Engineer: The target is a DUF2203 family protein from a Candidatus Woesearchaeota archaeon, possibly just one domain of it. Its sequence is: MKKYYSVSEAEAMIPKMKEKMVDLMKLSKAIDLLDSIDIQYDDEYETIKRDVLMNKKFHEFSLRFCKEVEKLLGQGIVLKDIDQGLVNFFSMHAGKEVFLCWKMGEDKIQHWYELDSSYEFKKTVDELKGKKKRI

The starting binder, a minibinder of 86 residues, is: KKIRKLLKKLKESADKDNISKIIKVLKELVEELEKQGDSKSKPVVRMLKLLIEFIEILEKTGDSGISSTIKFLVRIIIRILRFFLD

Folding the sequences together gives this model.
Amino acid sequence: MKKYYSVSEAEAMIPKMKEKMVDLMKLSKAIDLLDSIDIQYDDEYETIKRDVLMNKKFHEFSLRFCKEVEKLLGQGIVLKDIDQGLVNFFSMHAGKEVFLCWKMGEDKIQHWYELDSSYEFKKTVDELKGKKKRI
Amino acid sequence: KKIRKLLKKLKESADKDNISKIIKVLKELVEELEKQGDSKSKPVVRMLKLLIEFIEILEKTGDSGISSTIKFLVRIIIRILRFFLD
Repeated sequence: MKKYYSVSEAEAMIPKMKEKMVDLMKLSKAIDLLDSIDIQYDDEYETIKRDVLMNKKFHEFSLRFCKEVEKLLGQGIVLKDIDQGLVNFFSMHAGKEVFLCWKMGEDKIQHWYELDSSYEFKKTVDELKGKKKRI
Repeated sequence: KKIRKLLKKLKESADKDNISKIIKVLKELVEELEKQGDSKSKPVVRMLKLLIEFIEILEKTGDSGISSTIKFLVRIIIRILRFFLD
């Protein structure tokens, strides 16, 4: 169920997304710590009770992370890069799907790009506001 | 077991940033787990389907690398599936 955002709709989501991103970044770091403890995926560690408990916590946190990413995607929000805090909102411009770009720490949507382009060639939202149709 | 072989392929594909092979192996994992019908694997199948959808969305763009979100998800899926095999 894909949702498309206008610039103003995406900007209205930013306060909630800031909160969500803090939680997701904390959760990903917790998962990384649990994974570093279990980077030795050999059979010897599977017989240790401590390693079983750490795997249970890893599973719980990983499911929670994935469930949150799935909810965002169902809302038309793509967690493009968890490390850099990059988030894309699905939008529509001139009949084509586009991404509205948001980076953690920004208070406004400032850039966008077409799905057949890339983040490096993102454009300013002034181009969206200056065209009422066709382009 | 066939799933263990698929997990090895998934790790190798991820280490080489081979996104087309990653998608192929993920789809094979979903098929194999659904054939087994184990209710305990339902959350993992959901995670695998999410990752496939996520990669397909990002693959449409011209970005030159695999995002840290994708690499993170692949890594956690491999560990979760190894746990289920025990």

Where does it sit?

Analyst: Its third and fourth helices and the loop between them cover a helical face of the target, including Phe58, Phe65 and Val69, and reach the strand around Leu79 and the loop around Ser117. Every structure and outcome here is computed, and none is measured.

Engineer: Tell me if the binder mutation I80N compromises binding.

Analyst: It doesn't; it is predicted to strengthen it. Ile80, in the fourth helix, rests against target Phe58 and His59. Asparagine keeps the Phe58 contact and hydrogen-bonds to target His59 and Ser62, so an amide seems to suit this partly polar spot. This variant becomes the parent sequence.

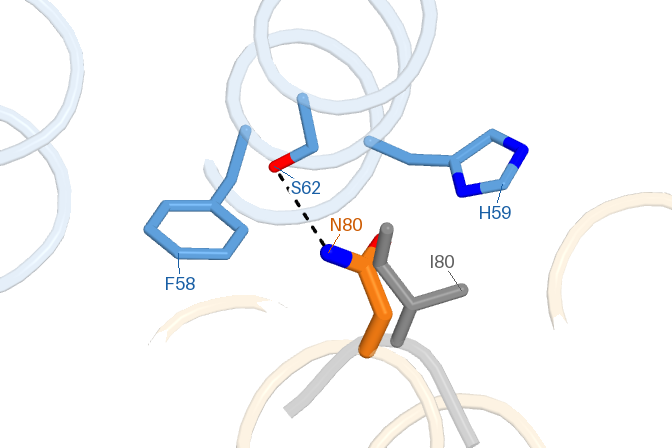
I80N beside target Phe58, His59 and Ser62, with the old side chain gray, the new one orange and the target's residues blue. The close-ups each come from a single predicted structure, whose polar contacts are dashed; only those that persist from model to model count as bonds in the text.

Engineer: Would the K60M variant bind less well than the parent sequence?

Analyst: No, about as well in the prediction. Lys60, in the third helix, only grazes target Leu115 and Asp116. Methionine settles against Leu115, apparently adding little, so the lysine stays.

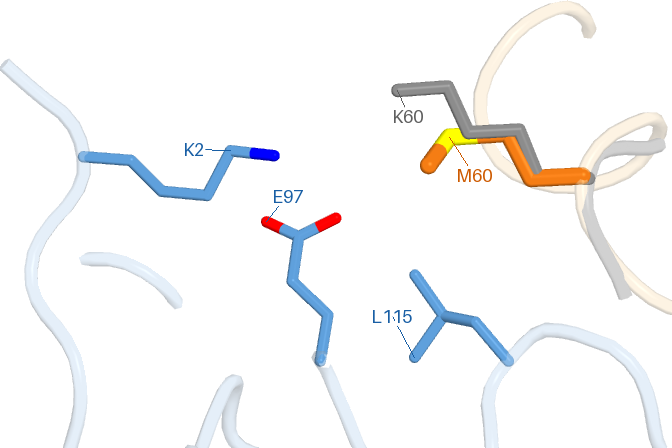
K60M with target Lys2, Glu97 and Leu115.

Engineer: What's the likely effect of L50Y/I76F?

Analyst: A large predicted loss. In the parent sequence, Leu50 lies against target Cys66, Val69 and Glu70, and Ile76 against target Phe58 and Ser62. The variant cannot be placed reliably on the target. The rings may be too bulky, but neither can be blamed individually.

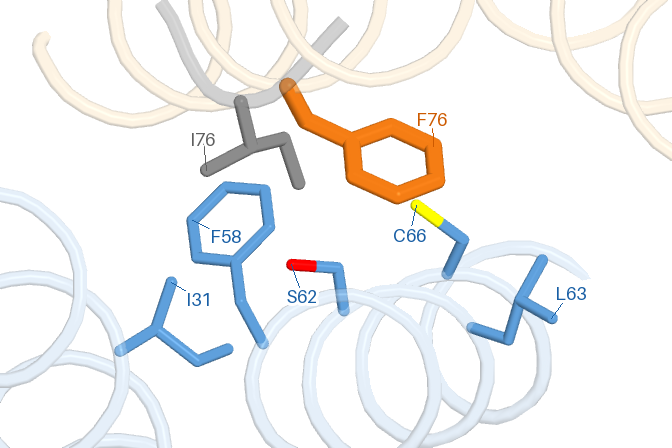
I76F with target Ile31, Phe58, Ser62, Leu63 and Cys66.

Engineer: Tell me if L50Q compromises binding.

Analyst: Yes, predicted binding falls sharply. Glutamine keeps leucine's neighbours and even hydrogen-bonds to the backbone of target Cys66. I infer that this third-helix position needs a snug nonpolar side chain, and that the bond cannot repay the cost of burying an amide.

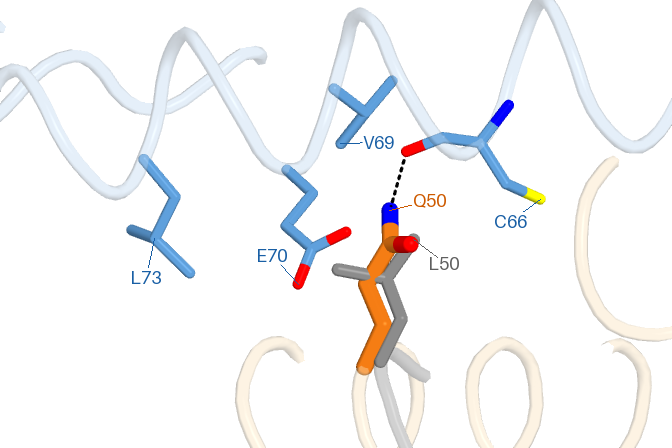
L50Q with target Cys66, Val69, Glu70 and Leu73.

Engineer: Would G62D/L73V bind less well than the parent sequence?

Analyst: Yes, it is predicted to bind far less well. In the binder's loop, aspartate preserves Gly62's backbone hydrogen bond to target Ser117. In the fourth helix, shortening Leu73 to valine nearly removes its contact with target Phe65. Looser packing, a strained loop or both could be responsible.

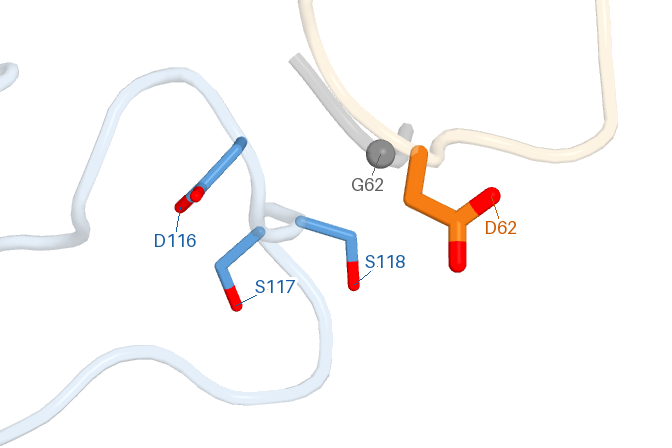
G62D with target Asp116, Ser117 and Ser118.

Engineer: What's the likely effect of D63M?

Analyst: A loss in predicted binding. The loop's Asp63 forms a salt bridge with target Lys80, touches Ser118 and hydrogen-bonds to the Tyr119 backbone. Methionine merely brushes Lys80, and binder Gly62 loses its bond to target Ser117. The carboxylate probably anchors this loop.

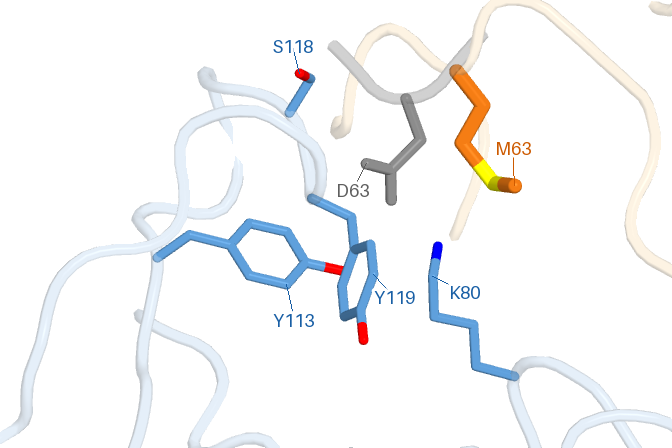
D63M with target Lys80, Tyr113, Ser118 and Tyr119.

Engineer: Tell me if I76K compromises binding.

Analyst: Yes, severely, according to the prediction. Lysine still touches target Phe58, but leaves Ser62 and reaches past Ile31 to form salt bridges with Asp32 and Asp35. Binder Arg75 loses those partners, and binder Asn80 loses its bond to target Ser62. The new ion pairs seem a poor substitute for isoleucine's compact hydrophobic fit.

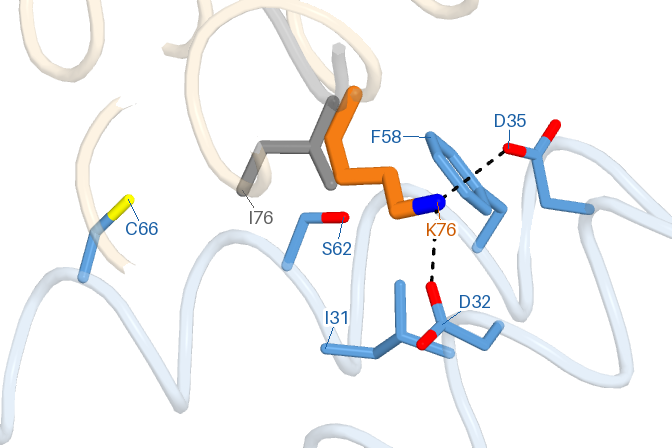
I76K with target Ile31, Asp32, Asp35, Phe58, Ser62 and Cys66.

Engineer: Would L73F/I76Q bind less well than the parent sequence?

Analyst: Yes, less well in the prediction. Phenylalanine extends leucine's contact from target Phe65 to Cys66 and Val69, while binder Phe54 loses touch with Val69. Glutamine keeps isoleucine's neighbours, adds target Ile31 and hydrogen-bonds to Ser62. Crowding or a buried amide might outweigh these additions; the pairing leaves that open.

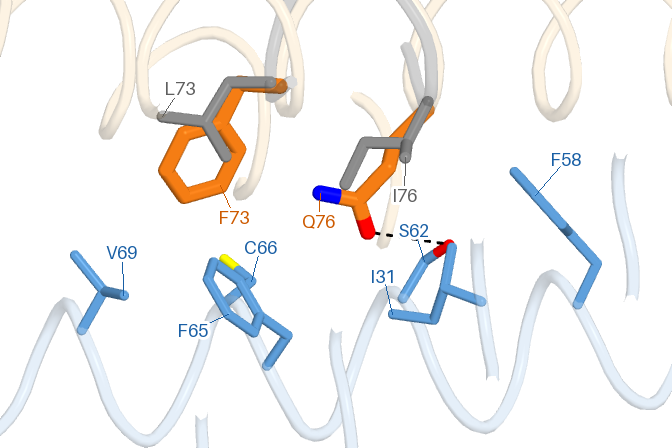
L73F/I76Q with target Ile31, Phe58, Ser62, Phe65, Cys66 and Val69.

Engineer: What's the likely effect of T61L/G62Q?

Analyst: Weaker predicted binding. Leucine retains Thr61's contacts with target Phe99 and Tyr113 and adds Leu115, but glutamine loses Gly62's backbone bond to target Ser117. Both variants that replace this glycine fare worse, so the loop may need its flexibility, though each carries another mutation.

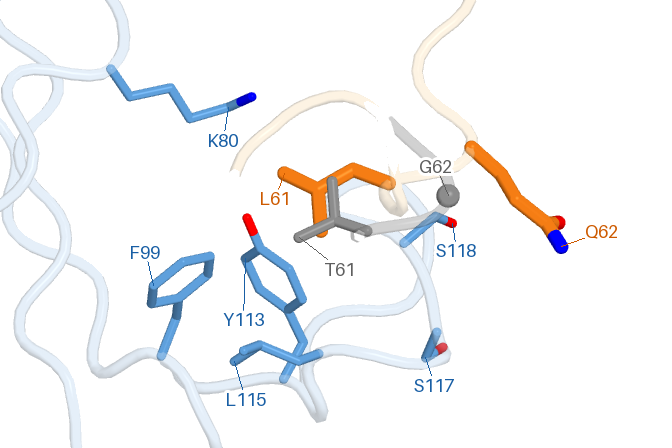
T61L/G62Q with target Lys80, Phe99, Tyr113, Leu115, Ser117 and Ser118.

Engineer: Tell me if R75Q compromises binding.

Analyst: No, predicted binding is intact. Arg75, in the fourth helix, pairs with target Asp32 and Asp35, whereas glutamine makes no lasting contact. Those salt bridges seem dispensable, so their loss probably doesn't explain the I76K result. With nothing gained, arginine stays.

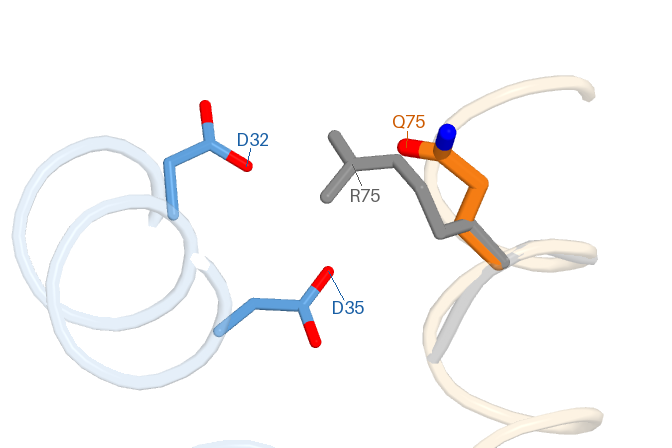
R75Q with target Asp32 and Asp35.

Engineer: Would L26S/P43D bind less well than the parent sequence?

Analyst: No, it is predicted to bind better. Position 26, in the second helix, has no steady target contact as leucine or serine. In the third helix, Pro43 touches target His59; aspartate adds a hydrogen bond to it and a contact with target Leu63. That suggests P43D contributes, although it isn't isolated. Both mutations enter the parent sequence.

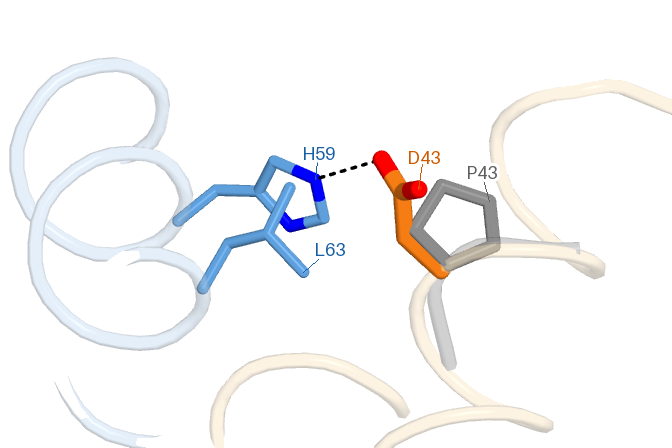
P43D with target His59 and Leu63.

Engineer: What's the likely effect of T69M/R79K?

Analyst: No real change is predicted. Both sit in the fourth helix. Methionine gives up Thr69's hydrogen bonds to the target backbone from Leu79 to Ile82, but keeps touching Leu79 and gains Phe65. Lysine keeps Arg79's contact with target Phe58 and salt bridge to Asp35, losing the bridge to Asp38 and the backbone bonds. Neither is kept.

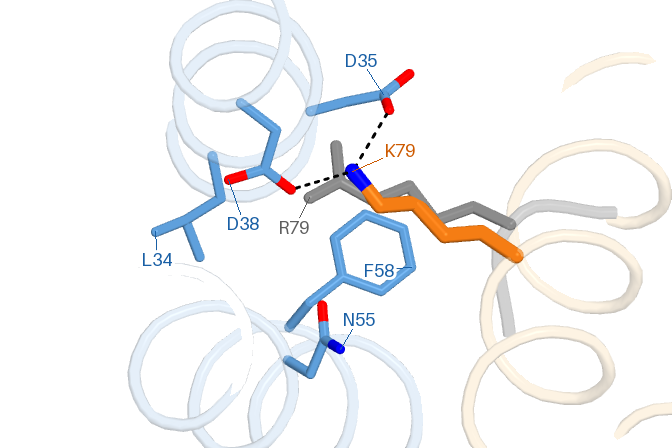
R79K with target Leu34, Asp35, Asp38, Asn55 and Phe58.

Engineer: Tell me if K24E/T69M compromises binding.

Analyst: No, it is predicted to hold steady. Position 24, in the second helix, has no stable target contact with either charge. Met69 again sheds threonine's hydrogen bonds and lies against target Phe65, Val69 and Leu79, so hydrophobic contact may compensate. The parent sequence stands.

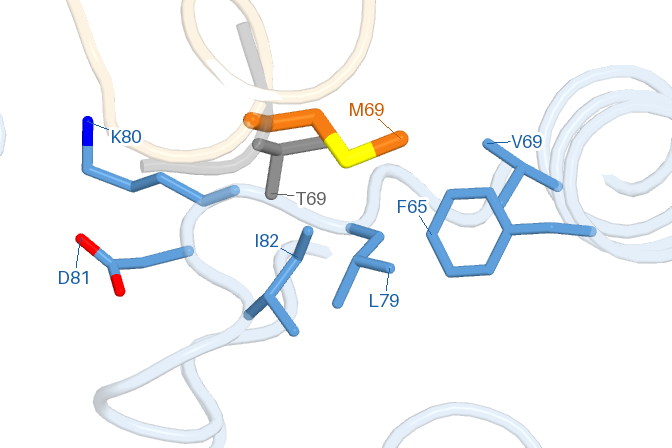
T69M with target Phe65, Val69, Leu79, Lys80, Asp81 and Ile82.

Engineer: Would R46F/T69M bind less well than the parent sequence?

Analyst: No, predicted binding is comparable. In the third helix, phenylalanine replaces Arg46's salt bridge to target Glu70 with packing against Cys66, Lys67 and Glu70. Met69 makes a similar trade, now touching target Phe65, Leu79 and Ile82. Neither is carried forward.

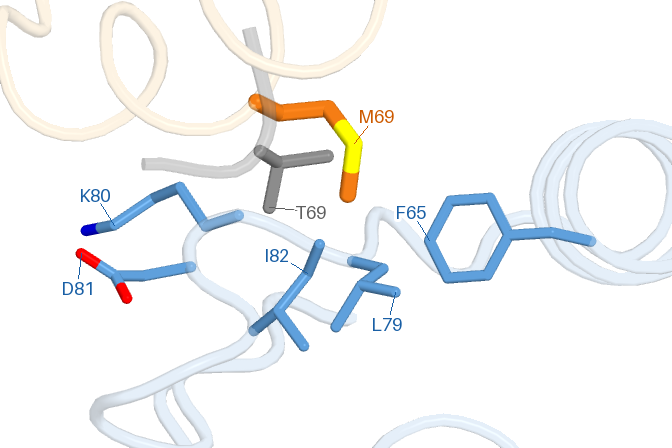
T69M with target Phe65, Leu79, Lys80, Asp81 and Ile82.

Engineer: What's the likely effect of R46F alone?

Analyst: Essentially none, by prediction. Arginine is attracted to target Glu70 but also sits near the positive Lys67. Phenylalanine removes both attraction and repulsion while lying across target Leu63, Cys66, Lys67 and Glu70. These effects plausibly cancel, and arginine remains.

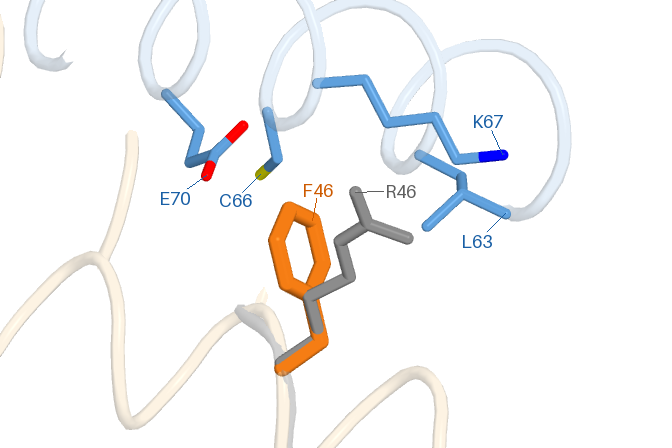
R46F with target Leu63, Cys66, Lys67 and Glu70.

Engineer: Tell me if R79K alone compromises binding.

Analyst: No, predicted binding is preserved. Lysine again keeps target Asp35 and Phe58 while letting go of Asp38 and the backbone of Leu34 and Asp35. Arginine's wider network appears unnecessary, but the parent sequence is unchanged.

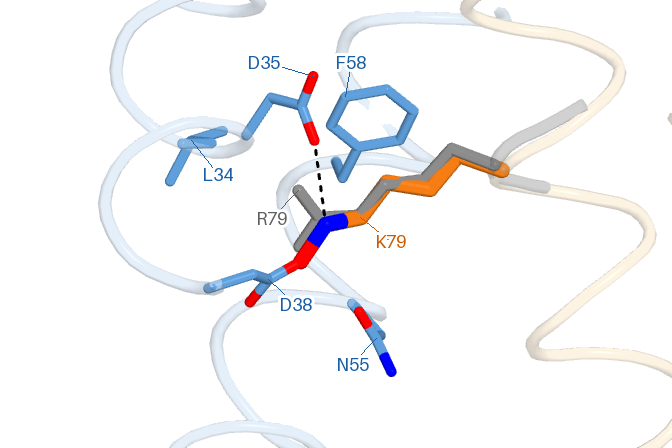
R79K with target Leu34, Asp35, Asp38, Asn55 and Phe58.

Engineer: Would K27E/F83N bind less well than the parent sequence?

Analyst: No, it is expected to bind about as well. Position 27, in the second helix, makes no steady target contact either way. Near the fourth helix's end, Phe83 leans on target Asn55 and Phe58; asparagine leaves Phe58 but hydrogen-bonds to Asn55. That looks like an even exchange, and the pair isn't adopted.

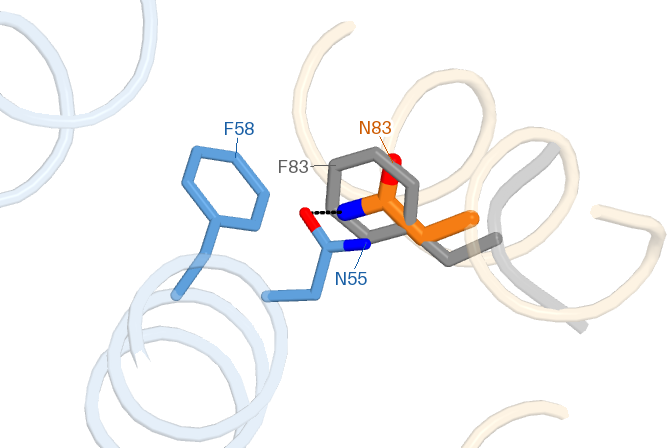
F83N with target Asn55 and Phe58.

Engineer: What's the likely effect of I66D?

Analyst: Little predicted change. The loop's Ile66 has no regular target partner, and aspartate only skims target Asp81. Binder Asp63 loses its salt bridge to target Lys80 but still touches it and gains a hydrogen bond to target Tyr113, which may compensate. Isoleucine stays.

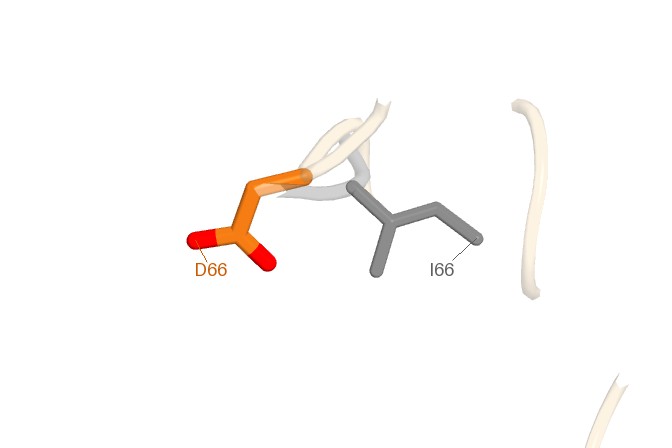
I66D, with no target residue close enough to be drawn.

Engineer: Which design comes out best overall?

Analyst: The one carrying L26S/P43D/I80N, with a confidently modelled interface and far better predicted binding than the start. Its sequence is: KKIRKLLKKLKESADKDNISKIIKVSKELVEELEKQGDSKSKDVVRMLKLLIEFIEILEKTGDSGISSTIKFLVRIIIRNLRFFLD

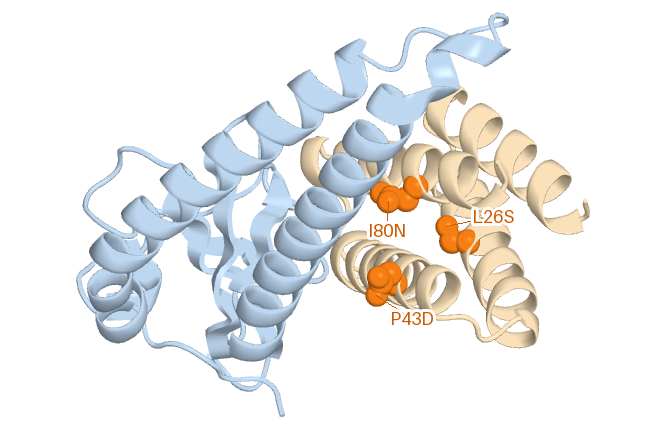
The final complex, with the target pale blue, the binder pale orange and side chains that differ from the start as orange spheres.

Engineer: What does this target want from a binder?

Analyst: The predictions favor a closely fitted hydrophobic centre, with binder Leu50 against target Cys66 and Val69, and binder Ile76 against target Phe58. Binder Leu73 against target Phe65 probably belongs here too, though it is only changed in pairs. Binder Met47, Phe54, Ile57 and Phe72 extend that surface but are never varied.

Around it, they favor short polar side chains with specific partners: binder Asn80 for target His59 and Ser62, probably Asp43 for His59, and Asp63 for the region around target Lys80 and Tyr119. Gly62 is best left in the loop. Binder positions 46, 60, 66, 69, 75, 79 and 83 tolerate the substitutions tried, without predicted gain.

They disfavor polar or charged side chains at binder positions 50 and 76, aromatic rings at both together, and a hydrophobic replacement for Asp63. Avoid giving up the central hydrophobic fit for an extra hydrogen bond or salt bridge.